The target is PTS sugar transporter subunit IIB from Entomospira.

Target sequence: MLRILLTCSGGMSSAMVVNALIKEGKNRGLEIESKAVGTADVAKELDSSKWDGILVAPQVRHMLDGLRPTAESHGVPIVAIKPQAYSPLGAKFLMEHLKEMNLID

Starting binder: SDEIRRREDEIIRRARAVVEELEEEDDEGAQLFAELLRSLIRELRQEDERNEEAVESFIEFLEALVKFILKYLKKLES

The two are predicted to dock like this:
Amino acid sequence: MLRILLTCSGGMSSAMVVNALIKEGKNRGLEIESKAVGTADVAKELDSSKWDGILVAPQVRHMLDGLRPTAESHGVPIVAIKPQAYSPLGAKFLMEHLKEMNLID
Amino acid sequence: SDEIRRREDEIIRRARAVVEELEEEDDEGAQLFAELLRSLIRELRQEDERNEEAVESFIEFLEALVKFILKYLKKLES
């Protein structure tokens, strides 16, 4: 089970991306649990649950530098994902990000 | 600022035009991209204009995504 937190601006677009990530995990035989939260909720999520990685949605990429200390203090890798990954057909790009984060082979 | 507002208006116009092109395609991927773009346009319009960094990041994202989608549309023609 791999637990991946997507931080975003809120709205329906994040649900599409979370669902695409979970579906691609299933296609590869990998159980992924994921949800999207606003950038202001990241610290609370890290305090209340264990996460394996944080993906920063492109529309909030400006928040990455501010979020990095919080992620590092919890030992959780954090990256901003590229625009192509933030799409219903971008699941392979999402998996490439997870691979670069050393979360999958 | 007035420049960020002008950029925002322009990318929304461009994205809406791309949505119309996507909706004309009998292709599941195109329909999913149209749904995504419609959602993102709505999200951008809801951003607080006083948070210029957030609006700028969003504009840059939409600009990059539209370019990617236009390449997708071009492949459907071939």

All structures and mutation effects described here come from prediction, not from measurement.

## Mutant 1: A54T and Y72V

Mutating the binder with A54T and Y72V is computed to be strongly unfavorable. In helix 3 of the starting design, A54 grazes target Q59 and H62, while Y72 rests against target L89. Both replacements are β-branched, which tends to suit helices poorly, but the mutant has no reliable docked position to explain the loss. The starting design remains the running best.

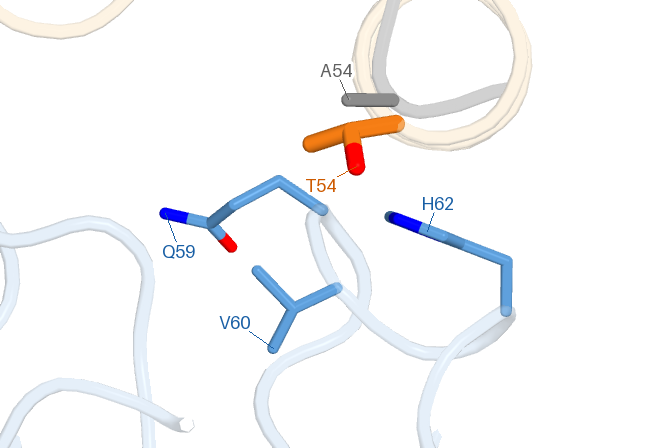
A54T overlaid on the earlier design's pose, with the old side chain gray, the new one orange, and target Q59, V60 and H62 blue. In every panel, a dashed line is a polar contact in that particular model; the discussion ignores those that don't recur across predictions.

## Mutant 2: E35Q and F68M

With E35Q and F68M, the modelled interface deteriorates sharply. Binder E35, in helix 2, originally lies against target M16, and F68, in helix 3, against target Q84. The mutant loses a charge and an aromatic ring, but its placement is too uncertain to tell which matters. Neither mutation is kept.

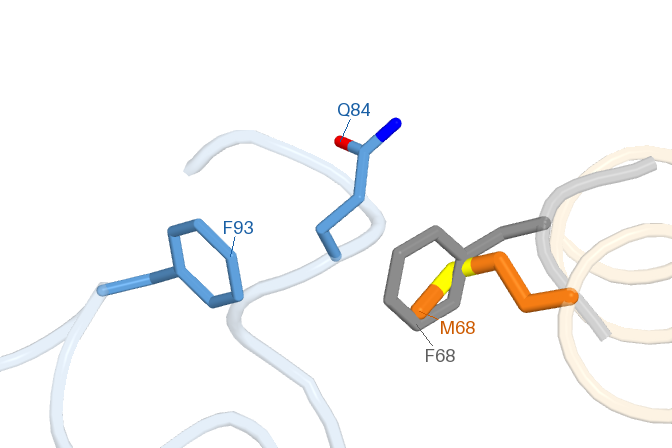
F68M beside target Q84 and F93.

## Mutant 3: E53P and K71G

E53P and K71G together are predicted to boost binding, making this the running best. Binder P53 touches target H62, as the glutamate did, and position 71 has no stable contact before or after. Binder E43 loses a hydrogen bond to target S9, and binder E60 loses its salt bridge to target R61. Proline may suit the start of helix 3, but the contacts do not explain the gain.

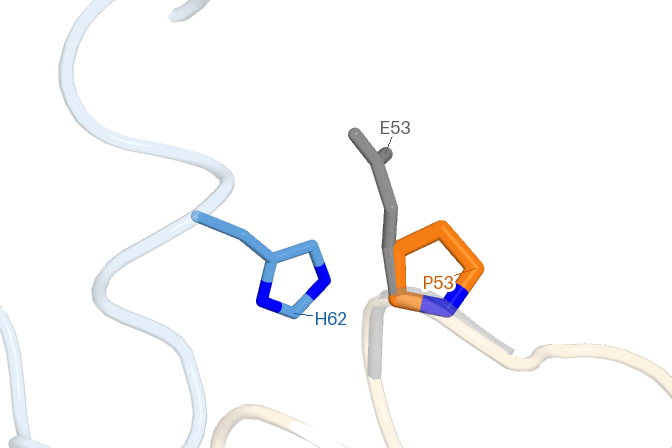
E53P next to target H62.

## Mutant 4: F33L and F68Y

The calculation favors F33L with F68Y, and both carry forward. In helix 2, binder F33 touched target S87 and L89, whereas leucine keeps only L89. Binder F68 touched target Q84 and F93, whereas tyrosine keeps only Q84. A more polar ring may suit that glutamine, though neither mutation can be credited separately.

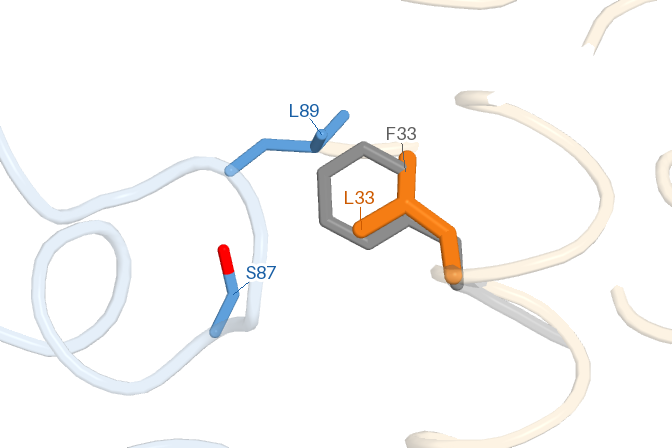
F33L with target S87 and L89.

## Mutant 5: L65W

L65W is predicted to diminish binding greatly. Binder L65, in helix 3, only brushes target P83. Tryptophan presses against that proline and hydrogen-bonds to the backbone of target Y86, while binder L33 picks up target P88. The added contacts do not account for the loss; perhaps the bulky indole strains the binder's own packing. Leucine stays.

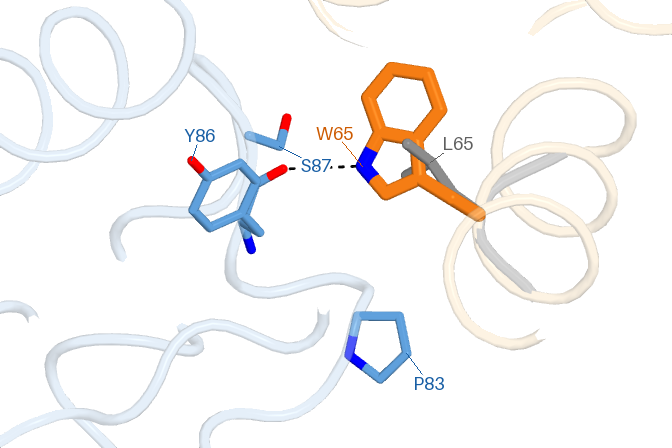
L65W near target P83, Y86 and S87.

## Mutant 6: L36F

The modelled interface improves with L36F, which joins the running best. From helix 2, binder L36 already reaches target S13, M16, Y86, S87 and P88. Phenylalanine keeps them all and adds target V17, and binder L33 gains target P88. The larger ring probably fills this partly hydrophobic hollow between a target helix and loop more completely.

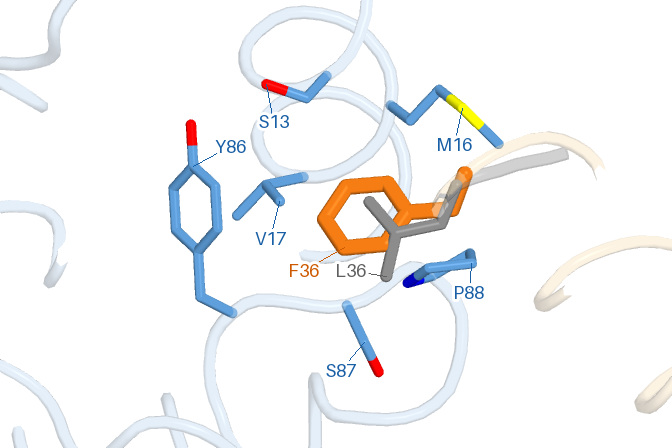
L36F among target S13, M16, V17, Y86, S87 and P88.

## Mutant 7: E43K and Y72F

Combining E43K and Y72F is heavily disfavored by the calculation. Binder E43, in helix 2, sits against target G11 and hydrogen-bonds to the backbone of M12 and S13, as well as the S13 side chain. Lysine trades all this for packing and a backbone hydrogen bond at target S9. Binder F72 retains target L89, and binder S57 gains target Q59. The lost glutamate network is the likelier culprit, and both mutations are dropped.

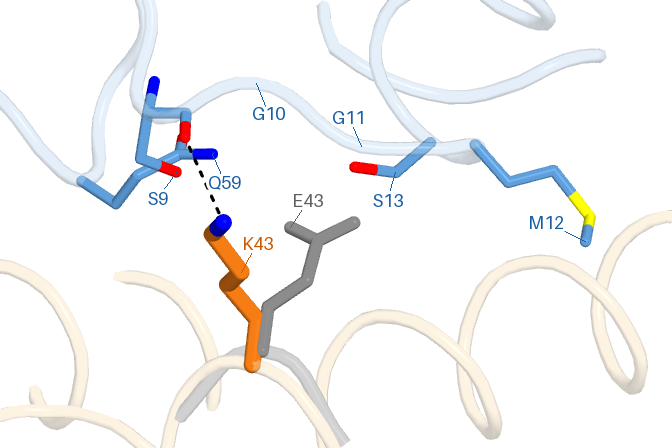
E43K beside target S9, G11, M12 and S13.

## Mutant 8: E35K, S39A, A54E and S57D

The set E35K, S39A, A54E and S57D is computed to be favorable and becomes the running best. On binder helix 2, K35 keeps the contact with target M16, and A39 settles against target S13, which serine had only skimmed. On helix 3, E54 extends to target V60 and H62, where alanine made only glancing contacts.

Binder D57 preserves serine's packing and hydrogen bond with target H62, while adding contact with Q59 and hydrogen bonds to the backbone of R61 and H62. A carboxylate is a good partner for backbone NH groups at the start of a helix, so this is a plausible source of the gain, although the four mutations share the credit.

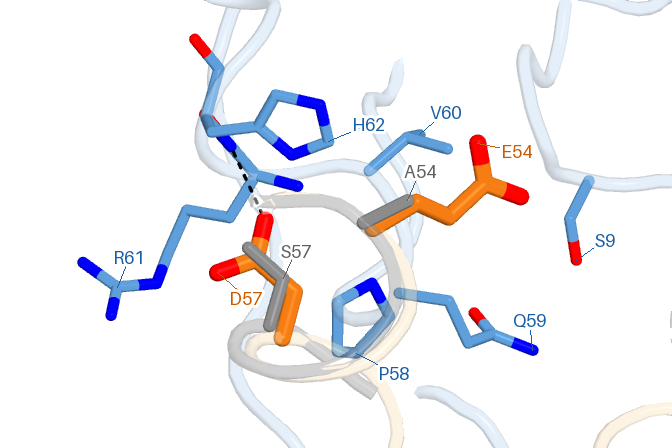
S57D and A54E with target Q59, V60, R61 and H62.

## Mutant 9: E47V

E47V leaves predicted binding essentially unchanged. Neither glutamate nor valine at this binder loop position holds a contact with the target, which probably explains the indifference. The running best keeps E47.

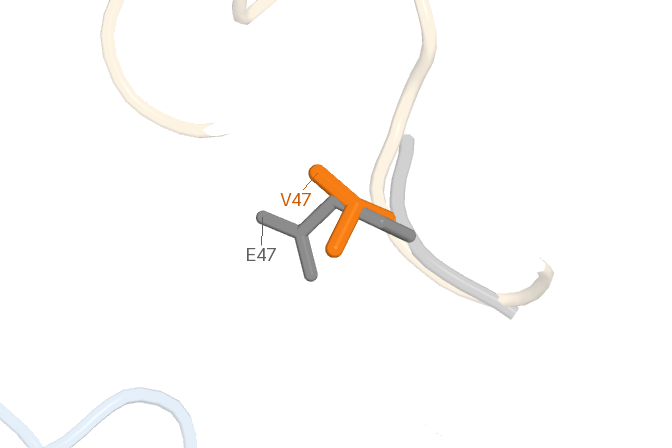
E47V, with no target residue close enough to draw.

## Mutant 10: L32I, F58T, F61V and Y68S

The modelled interface deteriorates badly under L32I, F58T, F61V and Y68S. Binder I32 still meets target P88, but three aromatic rings disappear from helix 3. T58 hardly reaches target Q59, which F58 lay against. V61 keeps target P58 and Q59 but loses P83 and Y86, and S68 lets go of target Q84.

Binder P53 also loses target H62, and binder D57 loses its backbone hydrogen bonds to target R61 and H62. The smaller side chains seem to loosen the whole helix's fit, and none is adopted.

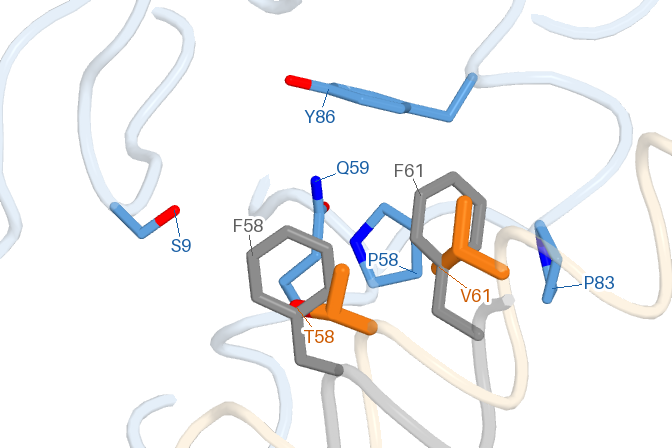
F61V and F58T facing target P58, Q59, P83 and Y86.

## Mutant 11: R7A and F58N

R7A with F58N is computed to be unfavorable, so the running best stands. Position 7, in binder helix 1, has no lasting target contact in either form. Binder N58 still touches target Q59, though asparagine offers less surface than phenylalanine. The contacts do not reveal which mutation is responsible.

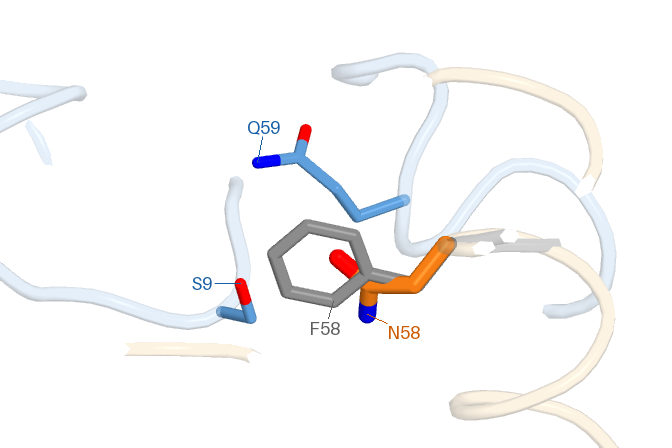
F58N near target S9 and Q59.

## Mutant 12: E24A

The calculation is indifferent to E24A. This position in binder helix 1 does not engage the target as glutamate or alanine, so its charge appears dispensable. The mutation is not carried forward.

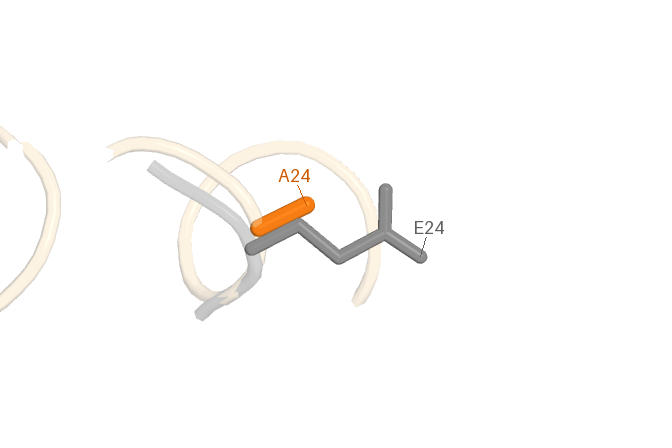
E24A, with no target residue within drawing range.

## Mutant 13: E43K

On its own, E43K is predicted to diminish binding and is set aside. Lysine again contacts target S9 in place of G11, M12 and S13, and binder E54 loses target V60. Glutamate can accept hydrogen bonds from the backbone NH groups at the start of this target helix, while lysine's amine cannot. That difference probably contributed to the loss in mutant 7 too.

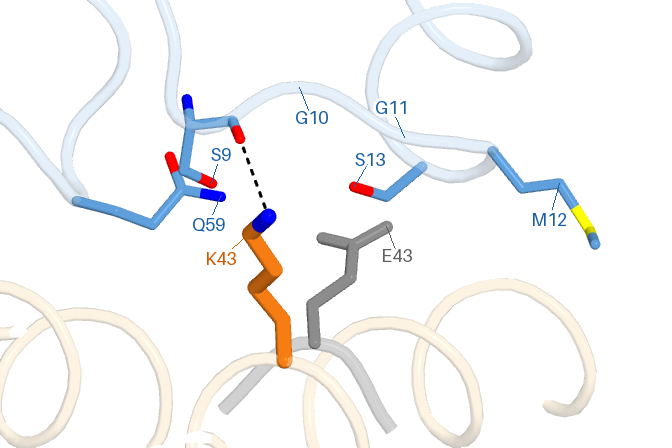
E43K alongside target S9, G10, G11, M12 and S13.

## Mutant 14: P53G and F58N

The pair P53G and F58N is disfavored by the calculation. Binder G53 retains only a trace of proline's contact with target H62. Binder N58 stays against target Q59, but binder E54 slips away from target V60. A flexible glycine may unsettle the start of helix 3, though its effect is not isolated. The running best is unchanged.

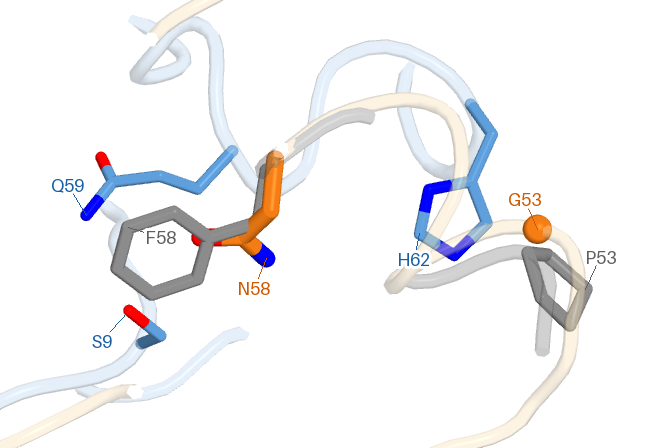
F58N and P53G with target S9, Q59 and H62.

## Mutant 15: I4L and A17R

I4L and A17R make little difference to the modelled interface. Both lie in binder helix 1 and form no persistent target contact before or after. Neither is retained.

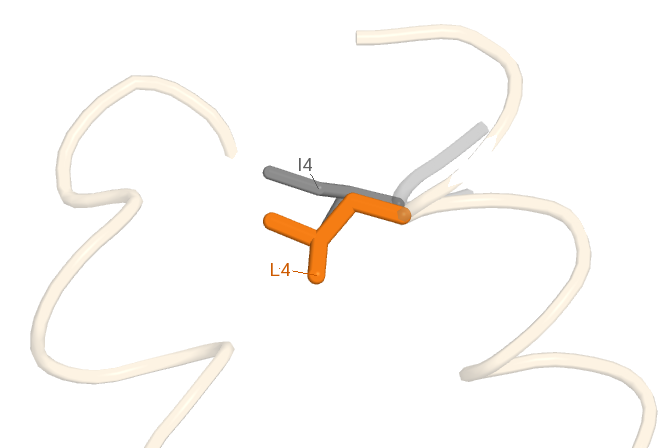
I4L, with no target residue near enough to show.

## Mutant 16: E47V and F58N

Pairing E47V with F58N is computed to be roughly neutral, and the running best holds. Binder V47 again stays clear of the target. This time binder N58 hydrogen-bonds to target Q59 as well as touching it, binder E43 also bonds to Q59, and binder D57 gains packing against target R61. These polar contacts may offset the missing ring, so asparagine's cost, if any, seems to depend on context.

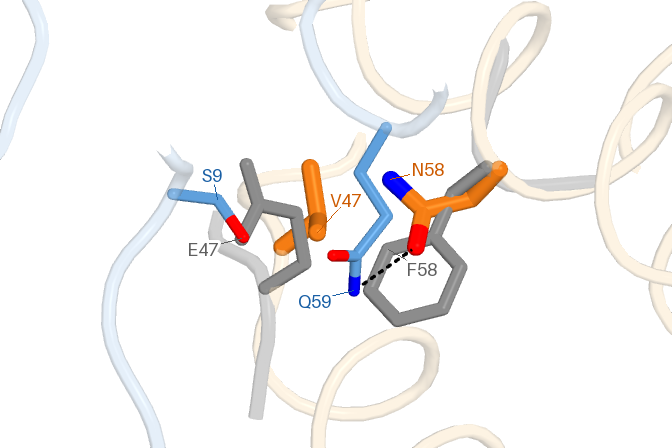
F58N and E47V, shown with target S9 and Q59.

## Mutant 17: F36K, L40A, D57S and F58R

Together, F36K, L40A, D57S and F58R are predicted to diminish binding severely, and all are discarded. The mutant cannot be placed on the target with confidence. It puts a charge where binder F36 filled the hollow, shortens L40 beside target S13, removes the D57 carboxylate and replaces the ring against target Q59. Any of these could contribute.

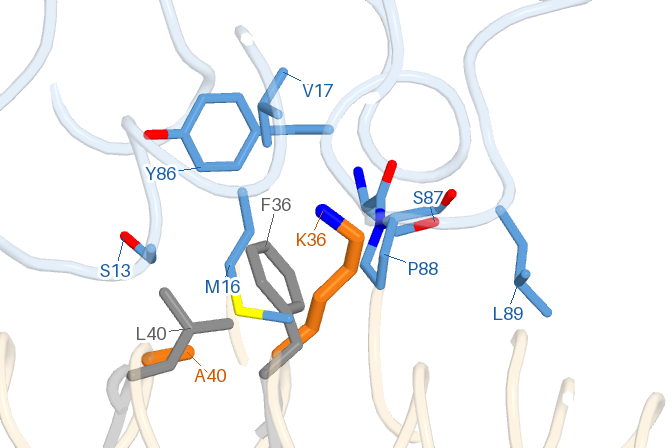
F36K and L40A overlaid on the earlier design's pose, with target S13, M16, V17, Y86, S87, P88 and L89.

## What this target wants

Mutant 8 is the best design overall, carrying F33L, E35K, L36F, S39A, E53P, A54E, S57D, F68Y and K71G. Its interface is modelled with confidence, and it is predicted to bind far better than the starting design.

Final binder: SDEIRRREDEIIRRARAVVEELEEEDDEGAQLLAKFLRALIRELRQEDERNEPEVEDFIEFLEALVKYILGYLKKLES

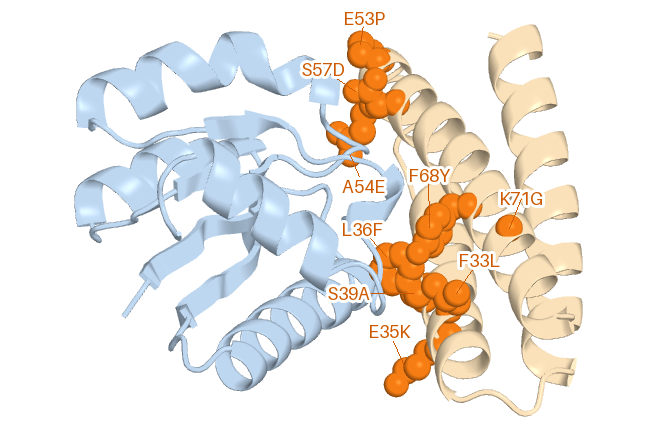
The final complex, with the target pale blue, the binder pale orange and side chains that differ from the start as orange spheres.

The predictions favor a hydrophobic center supplied by binder helices 2 and 3. Position 36 does better with phenylalanine than leucine in the hollow by target M16, V17 and Y86, and binder L32 and L33 cover target P88 and L89. Binder F61 spans target P58, Q59, P83 and Y86, with rings at 58, 68 and 72 against target Q59, Q84 and L89. Evidence for those rings comes from combined mutations, and position 58 can tolerate asparagine.

They also favor carboxylates facing the target's backbone: binder E43 at target M12 and S13 and, with less direct support, binder D57 at target R61 and H62. Binder P53 and E54 complete the contact with target H62.

The calculations argue against lysine at 43, tryptophan at 65 and shrinking several interface aromatics at once. The mutations tried in helix 1 and at loop position 47 offer no predicted gain.